Side-chain changes in a minibinder against a bacterial ABC transporter

Target sequence: MIQVENLWVEYRDFSLKEINLTVPSSSCHLLIGPTGCGKTTLLEAILGFKKVSQGSIFLEGKDISHLPVHKRGFSYVPQDLAIFPHLTVEENITYGIKFGKVENKQERIRFAFELAEAFGISHLLKKKASFLSGGERQRVALARALASGQRYLLLDEPFSSLHEGLKRELWLLLKELQKTLGLTILMVSHDLEETFFMADYVTVMIEGKILQSDTKEKVYREPKNIKVASYFGIKNIFNGIIKKIDHKDATIFCEEINKEITLPREKILKISSSQIKFGIREEEIIILRPDLPSKKENLIEGIVEEIYPFGPKTWVRFKPLYSKKAIEIILPDYALNKINLRPSKKITVTLPKEKIFVLEED

Starting binder sequence: GGFEKLLKIAKDEYGFTDEELDVVEEVLEIFFEVFGIKFSDVNLDEWTEKDLRGFAIINKIQFMPSIEELVEKRRQ

Predicted starting complex, target first:
Amino acid sequence: MIQVENLWVEYRDFSLKEINLTVPSSSCHLLIGPTGCGKTTLLEAILGFKKVSQGSIFLEGKDISHLPVHKRGFSYVPQDLAIFPHLTVEENITYGIKFGKVENKQERIRFAFELAEAFGISHLLKKKASFLSGGERQRVALARALASGQRYLLLDEPFSSLHEGLKRELWLLLKELQKTLGLTILMVSHDLEETFFMADYVTVMIEGKILQSDTKEKVYREPKNIKVASYFGIKNIFNGIIKKIDHKDATIFCEEINKEITLPREKILKISSSQIKFGIREEEIIILRPDLPSKKENLIEGIVEEIYPFGPKTWVRFKPLYSKKAIEIILPDYALNKINLRPSKKITVTLPKEKIFVLEED
Amino acid sequence: GGFEKLLKIAKDEYGFTDEELDVVEEVLEIFFEVFGIKFSDVNLDEWTEKDLRGFAIINKIQFMPSIEELVEKRRQ
């Protein structure tokens, strides 16, 4: 387990402020946030490359804050991969074994070749790294990092230069190796699909602060505040006034769409104001089909304004009747065909009450 | 040149001490010689800033024990 407690870092005109982070053992933890928010700085502080002003870093309960970089027990893949272009693939992967003070060099070299096999690069071992392409460099960098035998892997945007198909291959491979080797991974990424595919846990960092850290499901479905929701590009954010609370549900009046909205009572338990911000993800909104059974929760009639096809998905801008604000909907293309959706068509949507989230103040 | 750019990156970004910097050339010679590459045939001026940065990172993480030995020899 990697633990960061009350960490502060001053770096030029930027700072990390009161960072608390836990990376559970044998888990994959994704650190995400806007460019320049401090993700790489935090990773480098954990590694020991950046001076820490306050706080402590623990590995398996041991304080490592004062250990030199090479004694902290991490493997690291920087964003630019750090492949030595004049060396072969084999030479890159075994570099630290041949020149480091490592025990059982023959066993570690054998393990390095097993990693090359697992990464599907055994046929490239004699090739100069300068001639590698298309995900091969990433495979070599990962194999080299793991060849050390360390079980704590820190990755800085390791797949950012790859197109989607190659990224997915490497995601699957890394997940399999993580399970097989019992790896604990902290990965910096700006790719949301990568994040929610790879992660067990997600941490959102904005302006040098951690705003939310939880399981990927919780972070995805219940963004903590407006800054986190905005980072995810959630468009369906509304203002509401609590009108009543019963033992199961709360009723919210939303003037922007001129509707009362029902949501589970537990979602407002920590709210002290009658005025709230709430939202729903575009893909969680359901277009009502009269021929199918559905929960009739939070029904809203309105007009389709625009339809934007986007590969296997379609964005729909929906304007509720007598509303000031549109609602954005995402549906798969096969659903589009079944409802014959087109501009100006009158439809009804349902907002499932369990899918509505309530935003906290920063 | 490339070598002096490497030393600057190693010092300024990755915390190499002046004593560690004094042995970096010797470290480079030893590591390339094991791979059958003469250091005189290596032109660090052709290396990108990213390649130089990568060398500093990897050596700080994986090869510092060898650097520590060379520094200790020079103190004696």

The site on the target, a bacterial ABC transporter protein, included the aromatic residues Phe49, Tyr76, Phe84, Tyr95 and Phe99, along with polar His70, Asp80 and His86. The 76-residue binder met it mainly through its second and third helices. All structures were modeled, so every effect on binding is a prediction, not a measurement. Each mutant was built on and compared with the template, the best design up to that point.

Threonine in place of Ile30, in the binder's second helix, was predicted to be neutral. Either side chain only grazed target Phe99, suggesting little was at stake, although binder Phe63 lost contact with target Tyr95. The starting design remained the template.

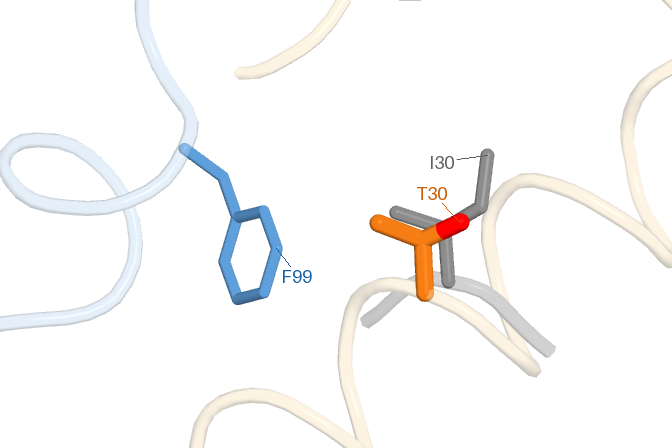
Threonine (orange) in place of binder Ile30 (gray), with target Phe99 in blue. Dashes in these pictures mark polar contacts in a single prediction; some don't hold up in repeat predictions, and the text doesn't count them.

Asparagine in place of Glu13 and tyrosine in place of Pro65 made no appreciable difference in silico. Position 13, in the first helix, stayed at the fringe of the interface. In the third helix, tyrosine kept proline's contact with target His70 but not Lys101, while binder Arg53 gained a salt bridge to target Asp80. Neither mutation was kept.

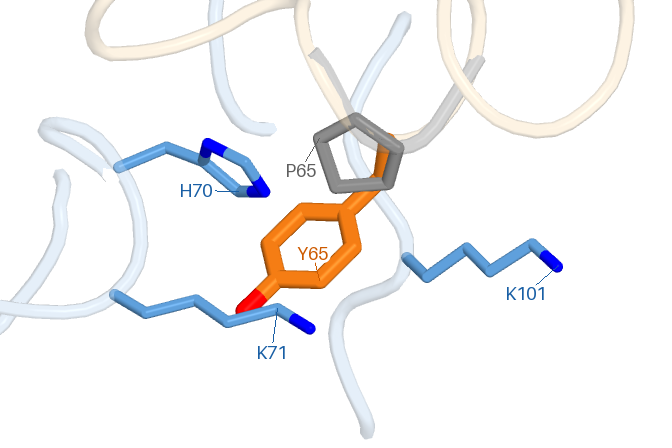
Tyrosine in place of binder Pro65, with target His70, Lys71 and Lys101.

Lysine in place of Gly54, in the third helix, was expected to hurt binding and was dropped. Glycine had lightly touched target Ala82 and Phe84, and the mutant could not be placed reliably. A charge beside those nonpolar residues may have been costly.

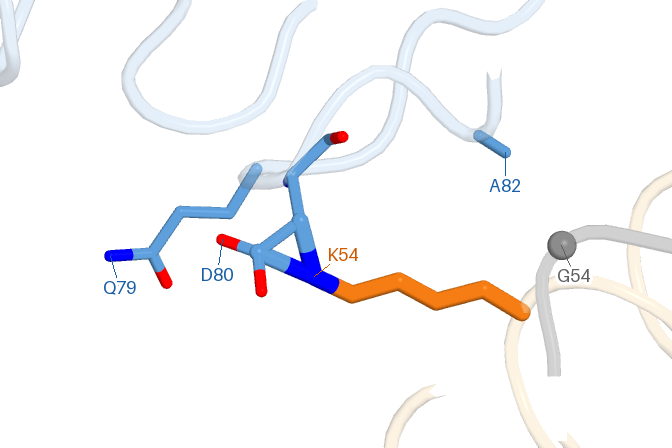
Lysine in place of binder Gly54, with target Gln79, Asp80 and Ala82.

With leucine in place of both Gly54 and Phe55, predicted affinity stayed about level, and the template stood. Leu54 rested against target Ala82 and Ile83, and Leu55 preserved the contact with target Phe84. There was apparently room at position 54 in this pairing, so bulk alone seems an unlikely explanation for the lysine result.

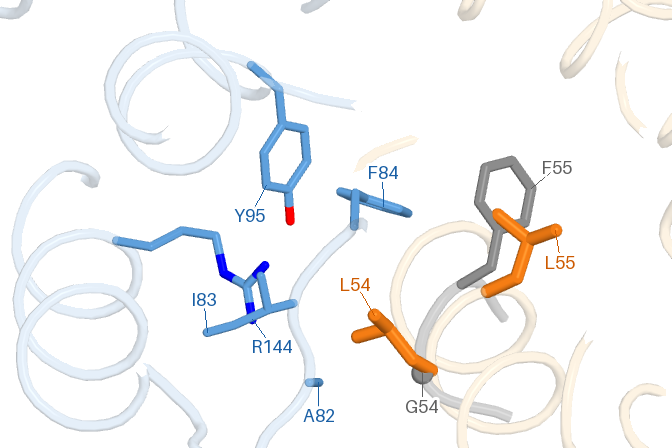
Leucines in place of binder Gly54 and Phe55, with target Ala82, Ile83 and Phe84.

Histidine in place of Lys50 and aspartate in place of Ile61, both in the third helix, were together disfavored by the calculation and discarded. The lysine had lain against target Asp80, and the isoleucine against target Phe49 and Tyr76. No dependable model of the mutant complex emerged. Burying a carboxylate among aromatic rings is usually expensive, but the histidine may also have contributed.

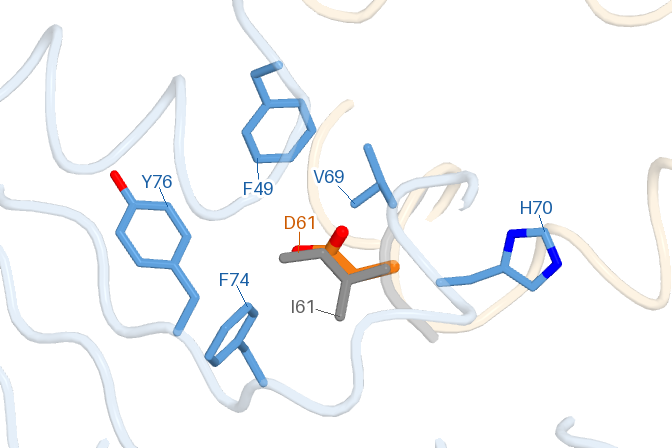
Aspartate in place of binder Ile61, overlaid on the template's pose, with target Phe49, Val69 and Tyr76.

Tryptophan in place of Phe31, with leucine in place of Glu68, came out about even in silico and was not retained. In the second helix, Phe31 had contacted target Tyr95 and Phe99; tryptophan reached target Phe84 and Leu87 and hydrogen-bonded to Tyr95. In the third helix, leucine gave up glutamate's hydrogen bond to target His70, and binder Glu69 lost its salt bridge to target Lys101. Gains and losses may have canceled.

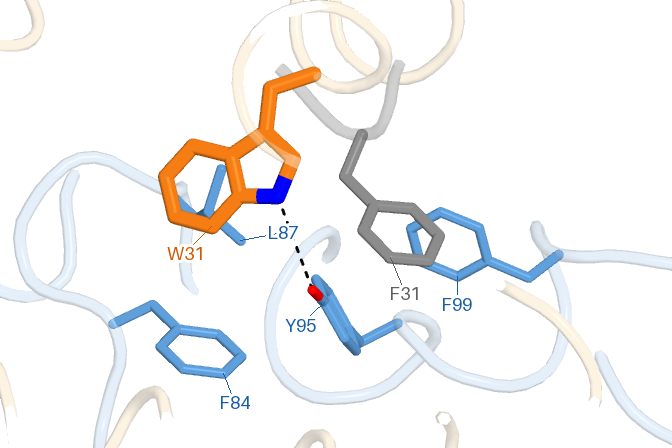
Tryptophan in place of binder Phe31, with target Phe84, Leu87, Tyr95 and Phe99.

Leucine in place of Phe55 and methionine in place of Ile61 were together expected to enhance affinity greatly. Leucine still met target Phe84. Methionine kept isoleucine's contacts with target Phe49 and Tyr76 and added Val69, plausibly because its flexible, unbranched chain reaches farther. Elsewhere, binder Phe31 and Phe32 settled against target Phe84, and binder Val42 against target His86. Leu55 had already appeared in a neutral pair, which hints at a role for methionine, but neither mutation was tested alone. This mutant became the template.

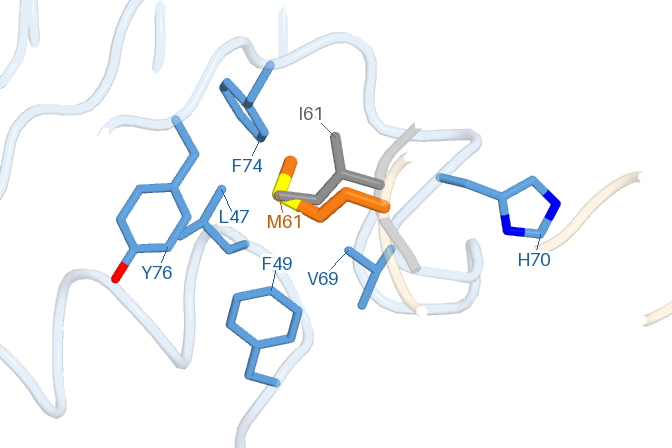
Methionine in place of binder Ile61, with target Phe49, Val69 and Tyr76.

Tyrosine in place of Phe32, in the second helix, was predicted to be beneficial and was carried forward. The ring stayed on target Phe84 and now also reached Leu87, a contact that binder Phe35 relinquished. Tyrosine's extra length may have suited this target loop while preserving aromatic packing.

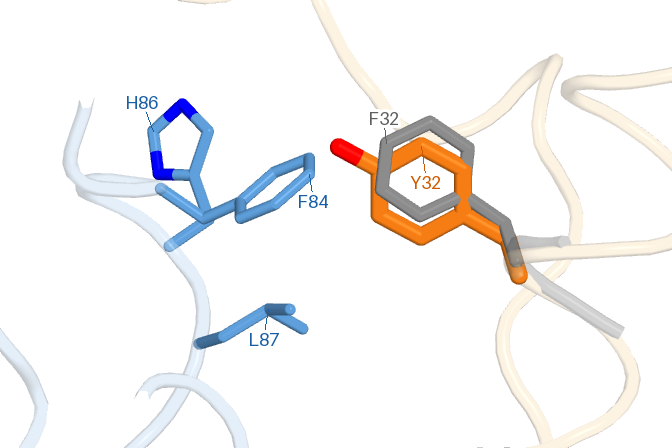
Tyrosine in place of binder Phe32, with target Phe84, His86 and Leu87.

Alanine in place of Ser66, in the third helix, was expected neither to help nor to hurt. Both small residues sat against target Phe99, suggesting the hydroxyl was dispensable. The salt bridge from binder Glu69 to target Lys101 disappeared without evident cost. The template kept serine.

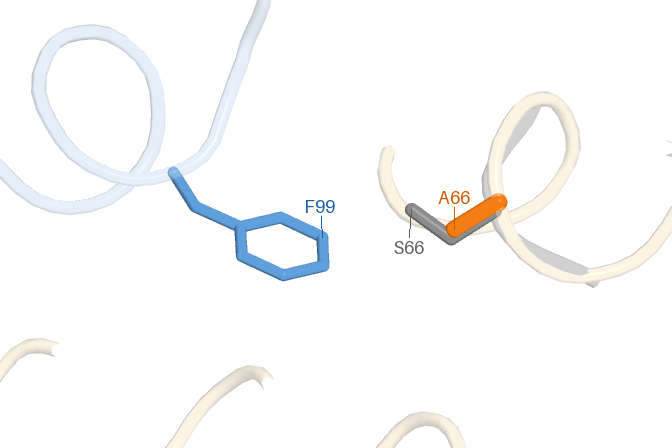
Alanine in place of binder Ser66, with target Phe99.

The mutant with valine in place of both Leu55 and Lys60 underperformed severely in silico and was set aside. Like their predecessors, Val55 touched target Phe84 and Val60 touched target Phe49 and Val69, but binder Met61 came away from target Tyr76. These modest changes hardly explain so large a drop. Valine's branching next to the backbone suits helices poorly, so the pair may have strained the third helix.

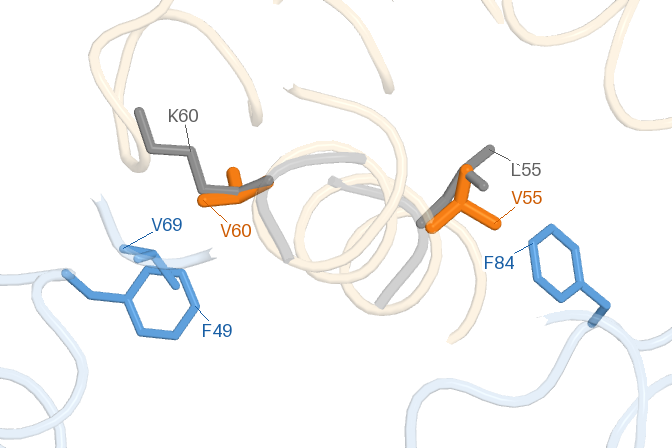
Valines in place of binder Leu55 and Lys60, with target Phe49, Val69 and Phe84.

Tryptophan in place of Phe31, this time with asparagine in place of Lys50, was predicted to be strongly deleterious. By now Phe31 lay among target Phe84, Leu87, Tyr95 and Phe99; tryptophan held only Phe99, and the binder shifted on the site. Asparagine stayed against target Asp80 and added a hydrogen bond. Because tryptophan had been tolerated earlier, its fit may depend on the template or the accompanying mutation. Both changes were rejected.

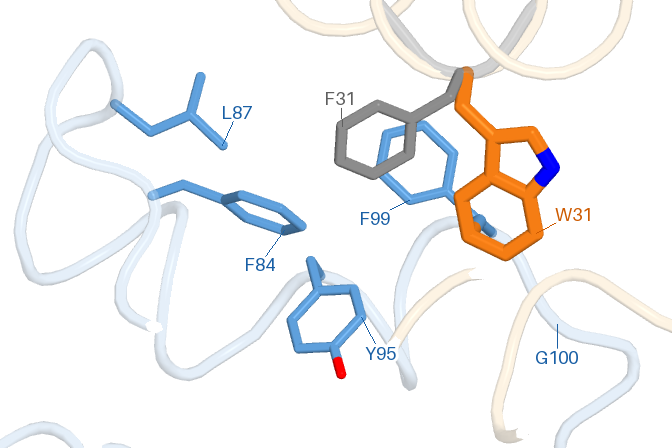
Tryptophan in place of binder Phe31, with target Phe84, Leu87, Tyr95, Phe99 and Gly100.

Methionine in place of Ile30, combined with aspartate in place of Gln62, was favored by the calculation and gave the next template. Position 30 still only brushed target Phe99. In the third helix, aspartate retained glutamine's packing against target Tyr95 and added a hydrogen bond, for which a carboxylate is a good acceptor. That bond is a plausible cause, though the mutations were not separated.

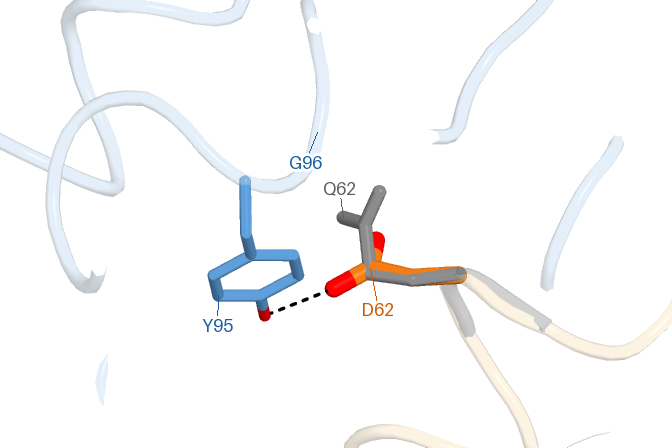
Aspartate in place of binder Gln62, with target Tyr95 and Gly96.

Isoleucine in place of Phe31 and threonine in place of Asp51 were jointly expected to reduce affinity sharply, leaving the template unchanged. Isoleucine kept target Phe99 but lost Phe84, Leu87 and Tyr95. Threonine, early in the third helix, traded aspartate's salt bridge with target Arg137 for contact with target Pro85. Losing the broad ring, the charge pair or both could account for the result.

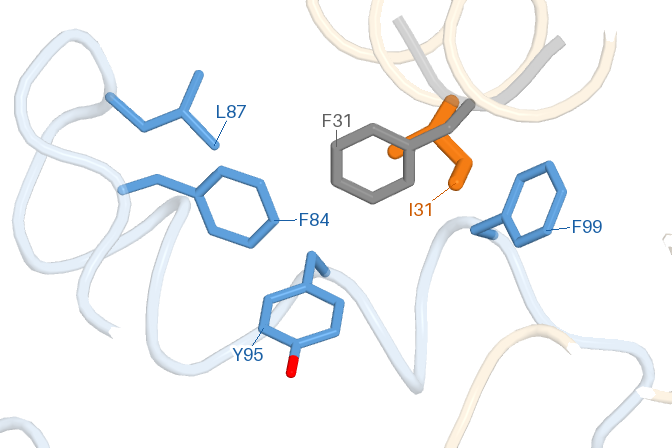
Isoleucine in place of binder Phe31, with target Phe84, Leu87, Tyr95 and Phe99.

Glutamine in place of Tyr32 was heavily disfavored by the calculation, so tyrosine stayed. In this template, Tyr32 lay against target Phe84 and His86 and hydrogen-bonded to the histidine. Glutamine preserved the His86 interactions but lost Phe84. This single mutation suggests that a hydrogen bond could not substitute for the ring's packing.

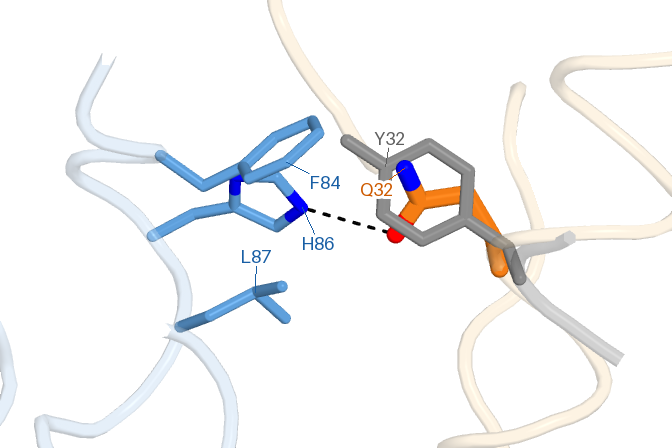
Glutamine in place of binder Tyr32, with target Phe84, His86 and Leu87.

With threonine in place of Val42 and histidine in place of Met64, the binder underperformed by a wide margin in silico. Val42, in a loop, had nestled against target His86, which threonine scarcely reached. Met64, in the third helix, had leaned on target His70, whereas its replacement found no stable partner. The binder shifted, and its Tyr32 and Val34 left target Phe84 and Lys98, respectively. Both mutations made a nonpolar contact residue more polar, and either could be responsible. Neither was adopted.

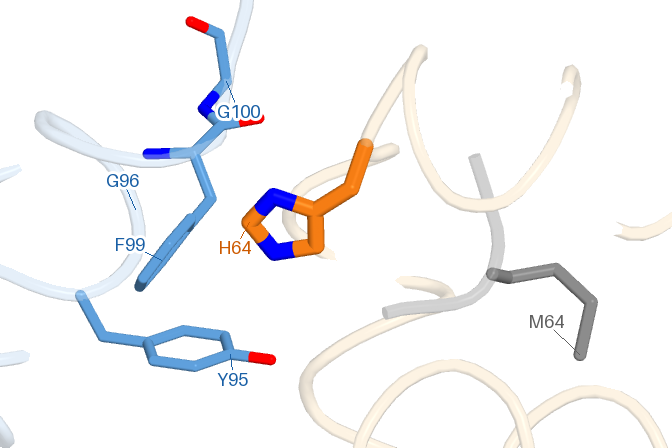
Histidine in place of binder Met64, with the template overlaid on the mutant's pose and target Tyr95, Gly96, Phe99 and Gly100 shown.

The best design overall carried Met30, Tyr32, Leu55, Met61 and Asp62. It far outperformed the starting binder in silico, and its interface was modeled with confidence.

Final binder sequence: GGFEKLLKIAKDEYGFTDEELDVVEEVLEMFYEVFGIKFSDVNLDEWTEKDLRGLAIINKMDFMPSIEELVEKRRQ

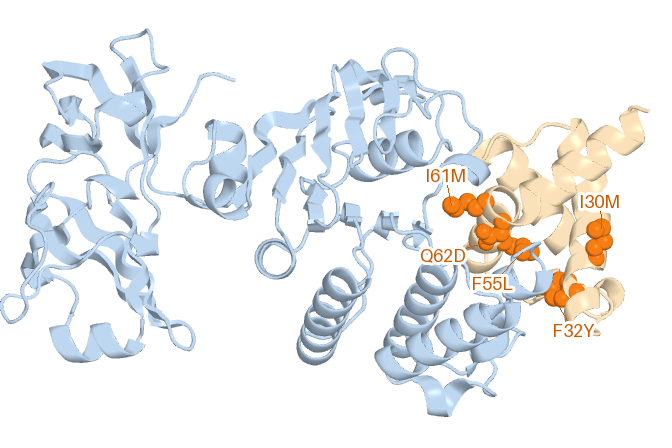
The final complex, with the target in pale blue, the binder in pale orange and side chains that differ from the start as orange spheres.

For this target, the predictions favored a largely hydrophobic interface carried by the binder's second and third helices. On the second, they favored aromatic rings: Phe31 among target Phe84, Leu87, Tyr95 and Phe99, and Tyr32 against target Phe84 and His86. On the third, they favored Leu55 on target Phe84 together with flexible Met61 across target Phe49, Val69 and Tyr76. Nonpolar Val42 and Met64 on the binder met the target's histidines, while binder Asp51 and Asp62 supplied carboxylates for target Arg137 and Tyr95, respectively. Binder positions 13, 30, 65 and 66 appeared more forgiving.

The predictions argued against lysine at binder position 54 and against removing the ring at 32. Less certainly, since these changes came in pairs, they also disfavored isoleucine at 31, a charge at 61, loss of the charge at 51, valines at 55 and 60, and polar residues at 42 and 64. Throughout, mutants that gained a hydrogen bond were favored only when the surrounding packing survived.